Engineer: The target is the AMP-binding protein from Ligilactobacillus acidipiscis.

Target sequence: MQIYSDNIAHYLIQQKLPIGSPVIVYGGQTFSMLACFLGVVKAGHPYIPVDDQSSPQRLVDISQRSGAEFCLALANLPVDLEDINLVKDEKIKKIFATAHQNADKRIFTQETDIFYPNYFIH

Starting minibinder: MSKSRKEERRRILREMLKIQKKEMKRVEKVIREIEEAVRKGGKKELTPEEARRLMRALRELFEATKPFIEMLA

The predicted pose of the binder on its target:
Amino acid sequence: MQIYSDNIAHYLIQQKLPIGSPVIVYGGQTFSMLACFLGVVKAGHPYIPVDDQSSPQRLVDISQRSGAEFCLALANLPVDLEDINLVKDEKIKKIFATAHQNADKRIFTQETDIFYPNYFIH
Amino acid sequence: MSKSRKEERRRILREMLKIQKKEMKRVEKVIREIEEAVRKGGKKELTPEEARRLMRALRELFEATKPFIEMLA
Repeated sequence: MQIYSDNIAHYLIQQKLPIGSPVIVYGGQTFSMLACFLGVVKAGHPYIPVDDQSSPQRLVDISQRSGAEFCLALANLPVDLEDINLVKDEKIKKIFATAHQNADKRIFTQETDIFYPNYFIH
Repeated sequence: MSKSRKEERRRILREMLKIQKKEMKRVEKVIREIEEAVRKGGKKELTPEEARRLMRALRELFEATKPFIEMLA
């Protein structure tokens, strides 16, 4: 779990988002959602969870009012969002898969150092 | 959007992140405890109780942000 969230955080930092900008995380109540929430916070950004049972109008409203420029979509969006960088489930799964290969050798070492690299030091 | 509304949005998001950081530390402790139990037990799958603890942690992260989302929407 923590390794998956670290890979999400690393990916988001590479995107060079505006400081403190929110990231929408769209999906159901899954472990993948948990990893995304933790990854967004580790990258220094607030997450905005949107349940996949939410109406399309609520998703659009949240997107516009929050000013979010980035969305991690673990499920198909019910409506297209304008002016947003969308990361679909397929890409998110690839980001997680990279963490799996690295994690197999590191799970039983120094967990705190692995999960809190320099990008969380403020 | 007006400058006043942009400033209020920025304030809400900053407070939301502050709460999310506190909740993250608590959730990571729960995850670390579960991962240790899995490692010591030599198993590769979560027990139903461990799965429920992780799902509760997810729900807590969701609930912690809910008041701030309503302020935005």

Analyst: All structures and binding effects here are inferred by computation, not measured.

Engineer: What do Q20M and M24E do in the binder's first helix?

Analyst: Predicted affinity decreases sharply. Binder Gln20 originally hydrogen-bonds to the backbone of target Tyr47, while Met24 rests against target Leu38, Val41 and Lys42. Methionine cannot make that bond, and glutamate brings charge to a largely greasy patch. Either could matter, but the mutant has no reliable pose to inspect.

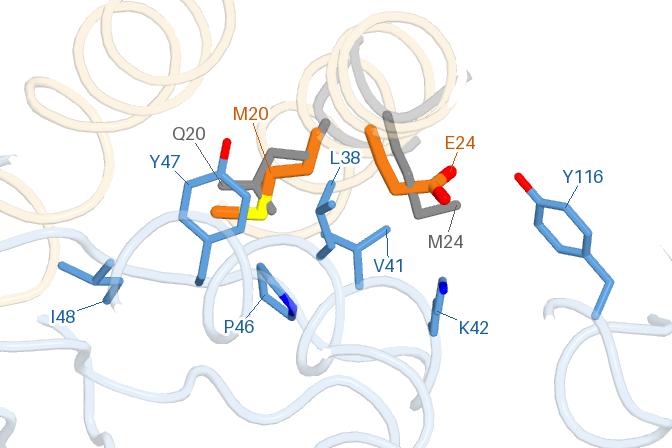
Q20M and M24E, laid onto the earlier pose near target Leu38, Val41, Lys42 and Tyr47, with old side chains gray, new ones orange and target residues blue. Only one of the repeated predictions is pictured each time, with dashes for its possible hydrogen bonds; the discussion ignores those that don't recur across predictions.

Engineer: And I69T, in the second helix?

Analyst: It is a better predicted binder and becomes the running best. The smaller, more polar threonine keeps isoleucine's contact with target Ile62 but gives up Ile48, which hardly explains a gain. Farther away, binder Glu35 now meets target Ile114 and hydrogen-bonds to Tyr116, so the binder may sit slightly differently.

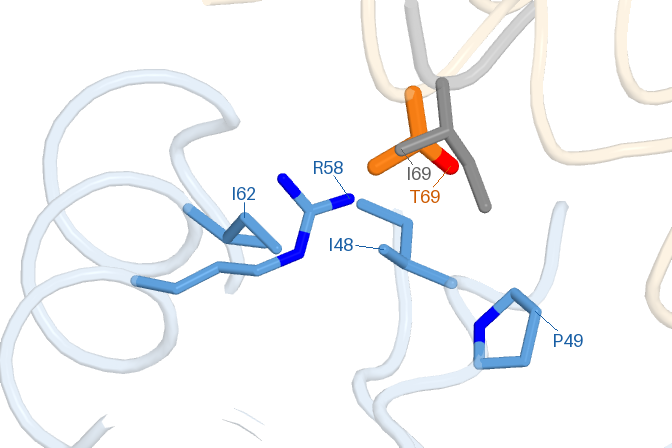
I69T beside target Ile48 and Ile62.

Engineer: What about M24L with I31V, both in the first helix?

Analyst: That mutant is far inferior by the score. Leu24 trades target Lys42 for Phe37, and Val31 still touches target Met1. These modest changes explain little, though binder Glu35 also loses its Ile114 contact and Tyr116 hydrogen bond, which may contribute.

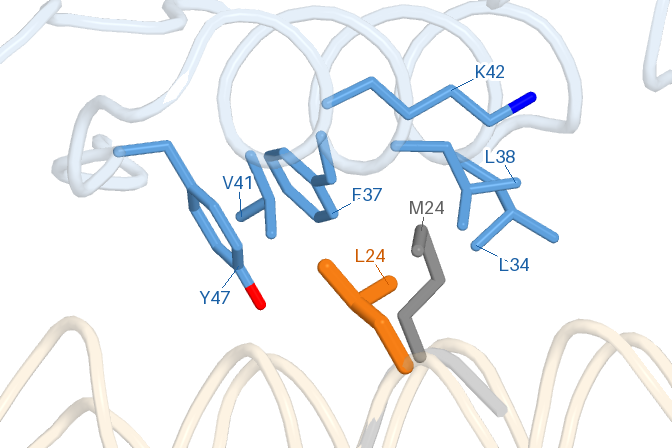
M24L among target Phe37, Leu38, Val41 and Lys42.

Engineer: Suppose M24L comes with L61M, in the second helix?

Analyst: Predicted affinity increases, and both substitutions join the running best. Here Leu24 keeps methionine's contacts. Binder Leu61 touched target Phe37 and made a backbone hydrogen bond to Tyr47; Met61 loses that bond but lies against Phe37, Leu38 and Tyr47. A longer, flexible chain may fill this hydrophobic patch better, though its effect isn't isolated.

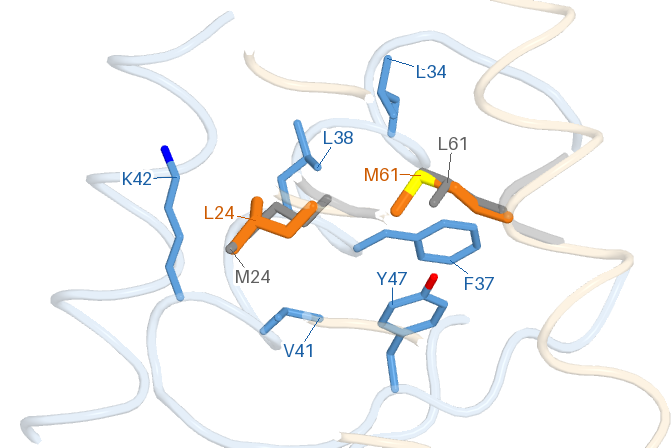
L61M and M24L near target Phe37, Leu38, Val41 and Tyr47.

Engineer: How do L46V in the connecting loop and L54V in the second helix fare?

Analyst: The mutant is expected to be a weaker binder. Both leucines touched target Phe31. Val54 still does, adding target Tyr116, but Val46 loses Phe31 despite keeping Tyr116 and gaining a backbone hydrogen bond with Phe115. Shorter chains may cover these aromatic rings less well.

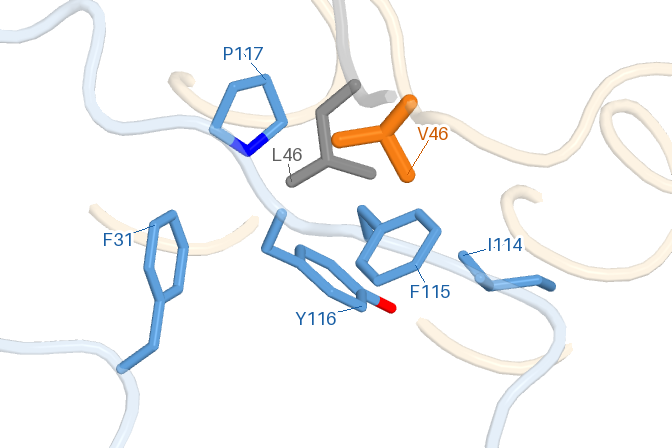
L46V near target Phe31, Phe115 and Tyr116.

Engineer: What happens with E28M and I31V in the first helix?

Analyst: The pair is superior by the score and is carried forward. Binder Glu28 formed a salt bridge with target Lys42; Met28 instead nestles against Gln2, Leu38 and Lys42. Val31 keeps target Met1 and adds Gln2, to which binder Glu35 now hydrogen-bonds. Broader packing may outweigh the salt bridge. Since M24L and I31V each appear in an improvement, their effects seem to depend on context.

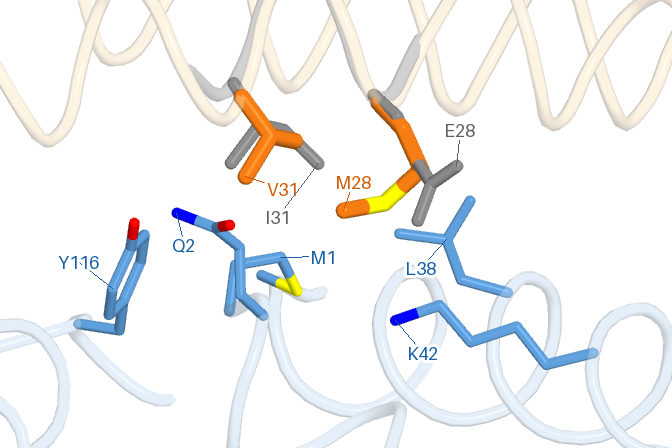
E28M and I31V beside target Met1, Gln2, Leu38 and Lys42.

Engineer: And L17S with R59M, one in each helix?

Analyst: This is a much poorer predicted binder. Binder Leu17 covered the target loop of Gly44, His45 and Pro46, whereas small, polar serine only grazes Pro46. Met59 meets target Gln29 more fully than arginine did. Uncovering the loop is a plausible cause, although binder Glu35 also loses its Tyr116 bond.

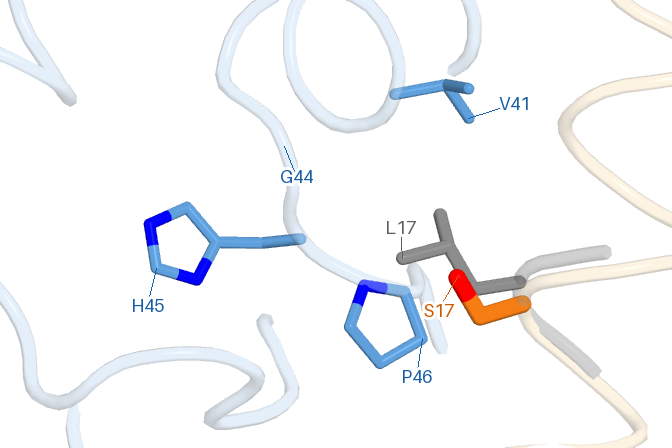
L17S facing target Gly44, His45 and Pro46.

Engineer: What of R39N, late in the first helix, with L46F in the loop?

Analyst: Predicted affinity decreases. Binder Arg39 reached target Gln110, while the shorter asparagine makes no lasting contact. Phe46 keeps target Phe31 but loses Tyr116, and binder Glu35 and Val38 both leave target Ile114. The rigid ring may fit less well than leucine, but the blame could be shared.

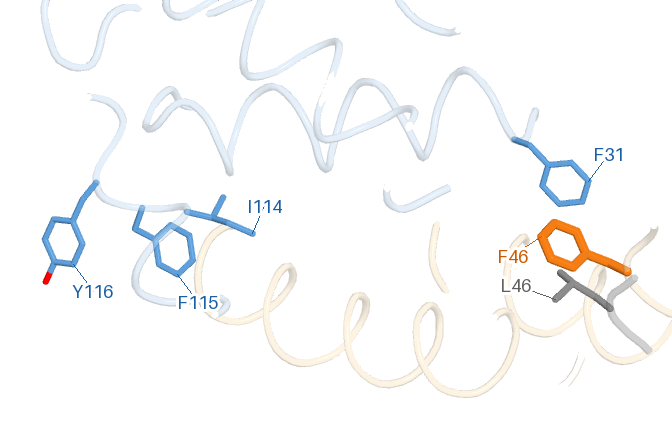
L46F near target Phe31, Ile114 and Tyr116.

Engineer: How about R32N in the first helix and M55F in the second?

Analyst: The mutant is far inferior by the score. Binder position 32 only brushes target Gln2 either way. Met55 spanned target Gln29, Thr30 and Phe31, but Phe55 retains only Phe31, perhaps too bulky to follow that surface. Binder Val31 and Glu35 also lose their hold on Gln2.

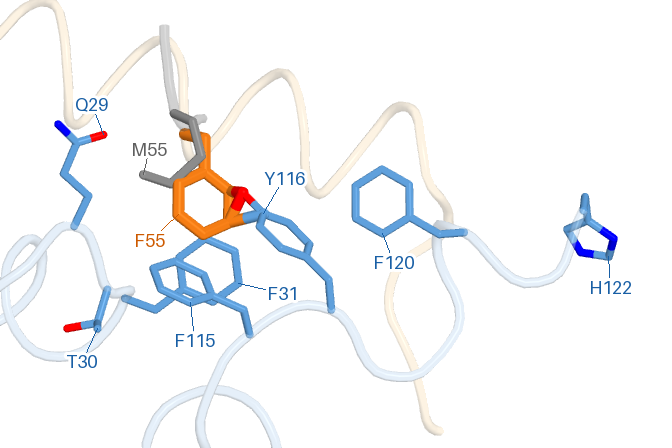
M55F beside target Gln29, Thr30 and Phe31.

Engineer: What do T65A in the second helix and A73L at the binder's tail do?

Analyst: The result is expected to be a stronger binder and becomes the running best. Ala65 touches target Pro49 as threonine did. Ala73 offered a backbone hydrogen bond to target Arg65, whereas Leu73 lies against Asp61, Ile62 and Arg65. That added nonpolar surface may help, as may alanine's preference for helices. Binder Glu23 also gains a hydrogen bond to target Tyr47.

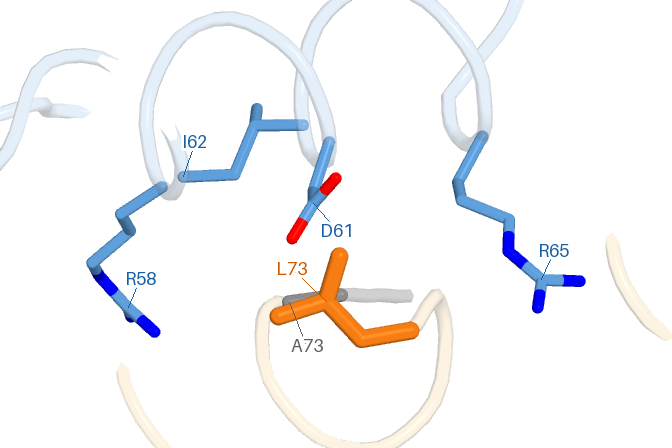
A73L beside target Asp61, Ile62 and Arg65.

Engineer: And L24H with the loop substitution K44A?

Analyst: Predicted affinity is essentially unchanged, so the running best stays. His24 keeps leucine's target partners and hydrogen-bonds to the Leu38 backbone, while neighboring binder residues lose some packing. Ala44 retains lysine's bond with target Phe115, which runs between backbones and needs no particular side chain.

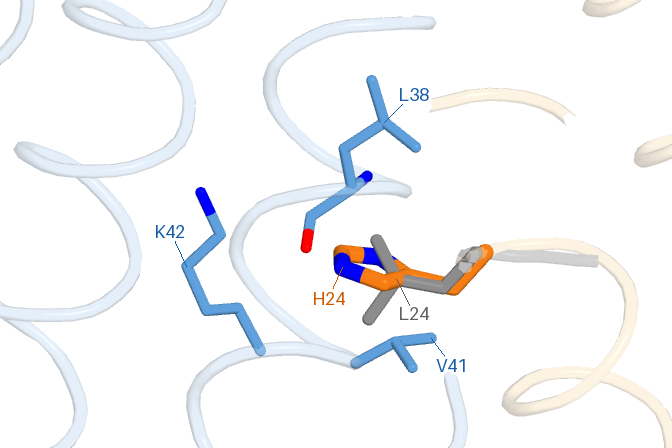
L24H among target Leu38, Val41 and Lys42.

Engineer: What about P48A and F62L in the second helix?

Analyst: They come out about level by the score and aren't kept. Binder position 48 has no persistent target contact either way. Leu62 preserves phenylalanine's contacts with target Phe37 and Pro49, exchanging Asp51 for Gln29, so an aromatic ring seems unnecessary.

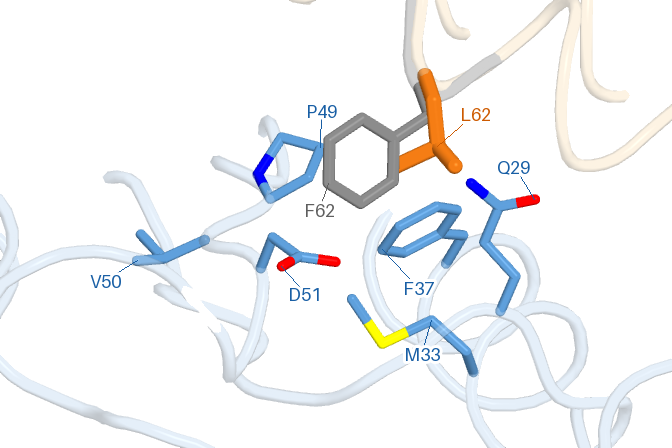
F62L near target Gln29, Phe37, Pro49 and Asp51.

Engineer: And L58F with T69I, in the same helix?

Analyst: Predicted affinity decreases greatly. Binder Leu58 sits among target Gln29, Thr30, Met33, Leu34 and Phe37; the larger Phe58 loses Thr30 and may crowd the site. Ile69 adds target Ile48 and Pro49, but reverses an earlier favorable substitution. Binder contacts with target Phe115 and Glu35's bond to Tyr116 also disappear.

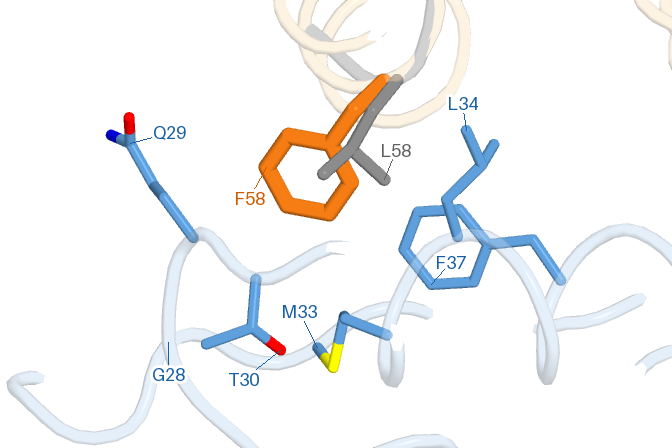
L58F among target Gln29, Thr30, Met33, Leu34 and Phe37.

Engineer: How do E35V and R39K, in the first helix, compare?

Analyst: The mutant is expected to be a much weaker binder. Binder Glu35 hydrogen-bonded to target Gln2, Tyr116 and the Met1 backbone, which valine's side chain cannot do. Neither Val35 nor Lys39 holds a stable contact. Arg39 only skimmed the target, so losing the glutamate is the likelier cause.

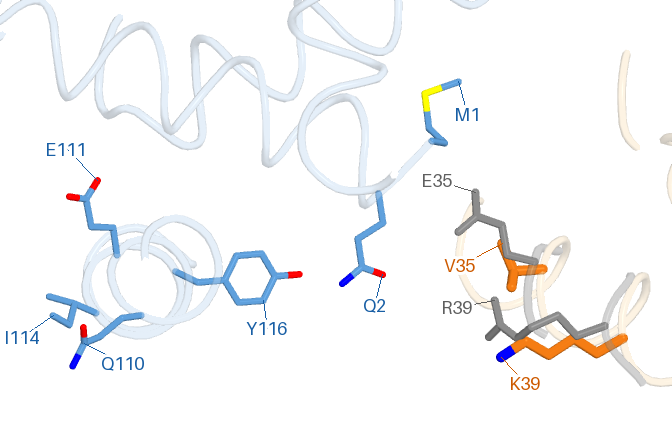
E35V and R39K near target Met1, Gln2, Ile114 and Tyr116.

Engineer: What about L24V and M55V, one per helix?

Analyst: It is a comparable predicted binder and isn't adopted. Val24 keeps target Leu38 and Val41 but loses Lys42. Val55 retains only target Phe31, just as Phe55 did, so losing Gln29 and Thr30 probably doesn't by itself explain that earlier drop.

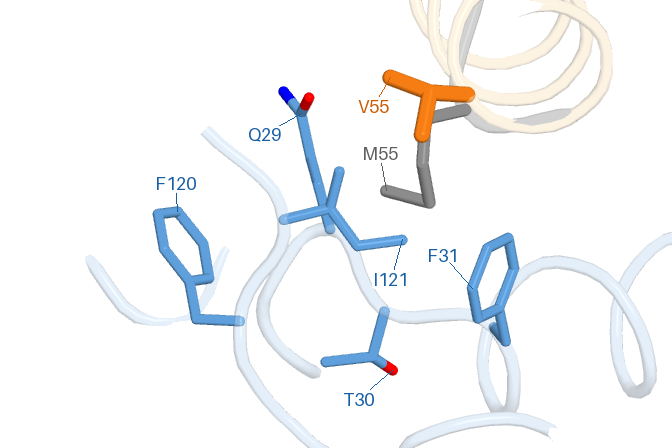
M55V beside target Gln29, Thr30 and Phe31.

Engineer: And L24F together with F62L?

Analyst: Predicted affinity barely moves, leaving the running best in place. Phe24 meets target Leu38, Val41 and Lys42 as leucine did, and Leu62 again trades target Asp51 for Gln29. Both sites seem tolerant of different sizes.

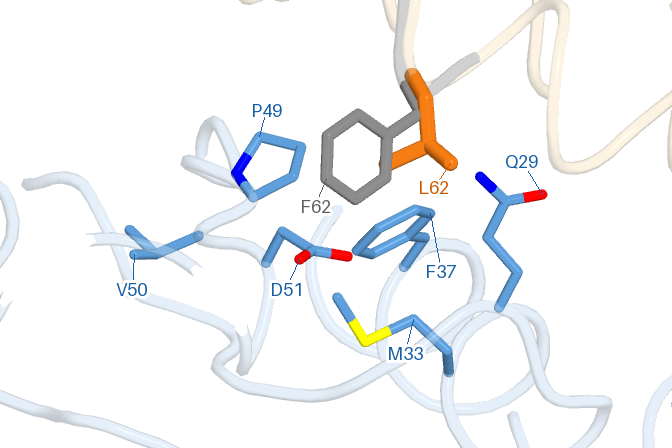
F62L with target Gln29, Phe37, Pro49 and Asp51.

Engineer: Which design is best overall?

Analyst: The one carrying M24L, E28M, I31V, L61M, T65A, I69T and A73L. It is a far better predicted binder than the start, with a confidently modelled interface.

Its sequence: MSKSRKEERRRILREMLKIQKKELKRVMKVVREIEEAVRKGGKKELTPEEARRLMRALREMFEAAKPFTEMLL

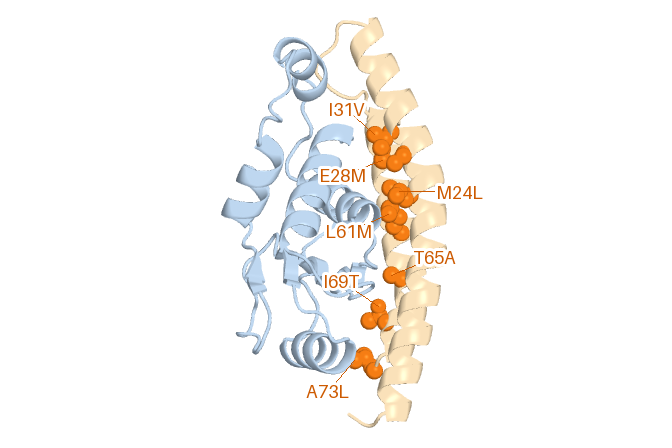
The final complex, with the target pale blue, the binder pale orange and side chains that differ from the start as orange spheres.

Engineer: What does this target want from a binder?

Analyst: The predictions favor broad nonpolar coverage, though paired substitutions leave individual credit uncertain. That means binder Leu17 on the target's Pro46 loop, Met28 and Met61 around Leu38, leucines at 46 and 54 against Phe31, Leu58 by Met33 and Leu34, and Leu73 against Ile62. They also favor polar anchors: Gln20 at the target's Tyr47 backbone, and Glu35 at Met1, Gln2 and Tyr116. Every mutant seen to lose that Tyr116 bond fares worse.

Threonine is preferred to isoleucine at binder position 69, while 24 and 62 accept varied uncharged side chains. The predictions caution against removing the polar anchors, serine at 17, glutamate at 24, shortening 46 and 54 together, and phenylalanine at 46, 55 or 58.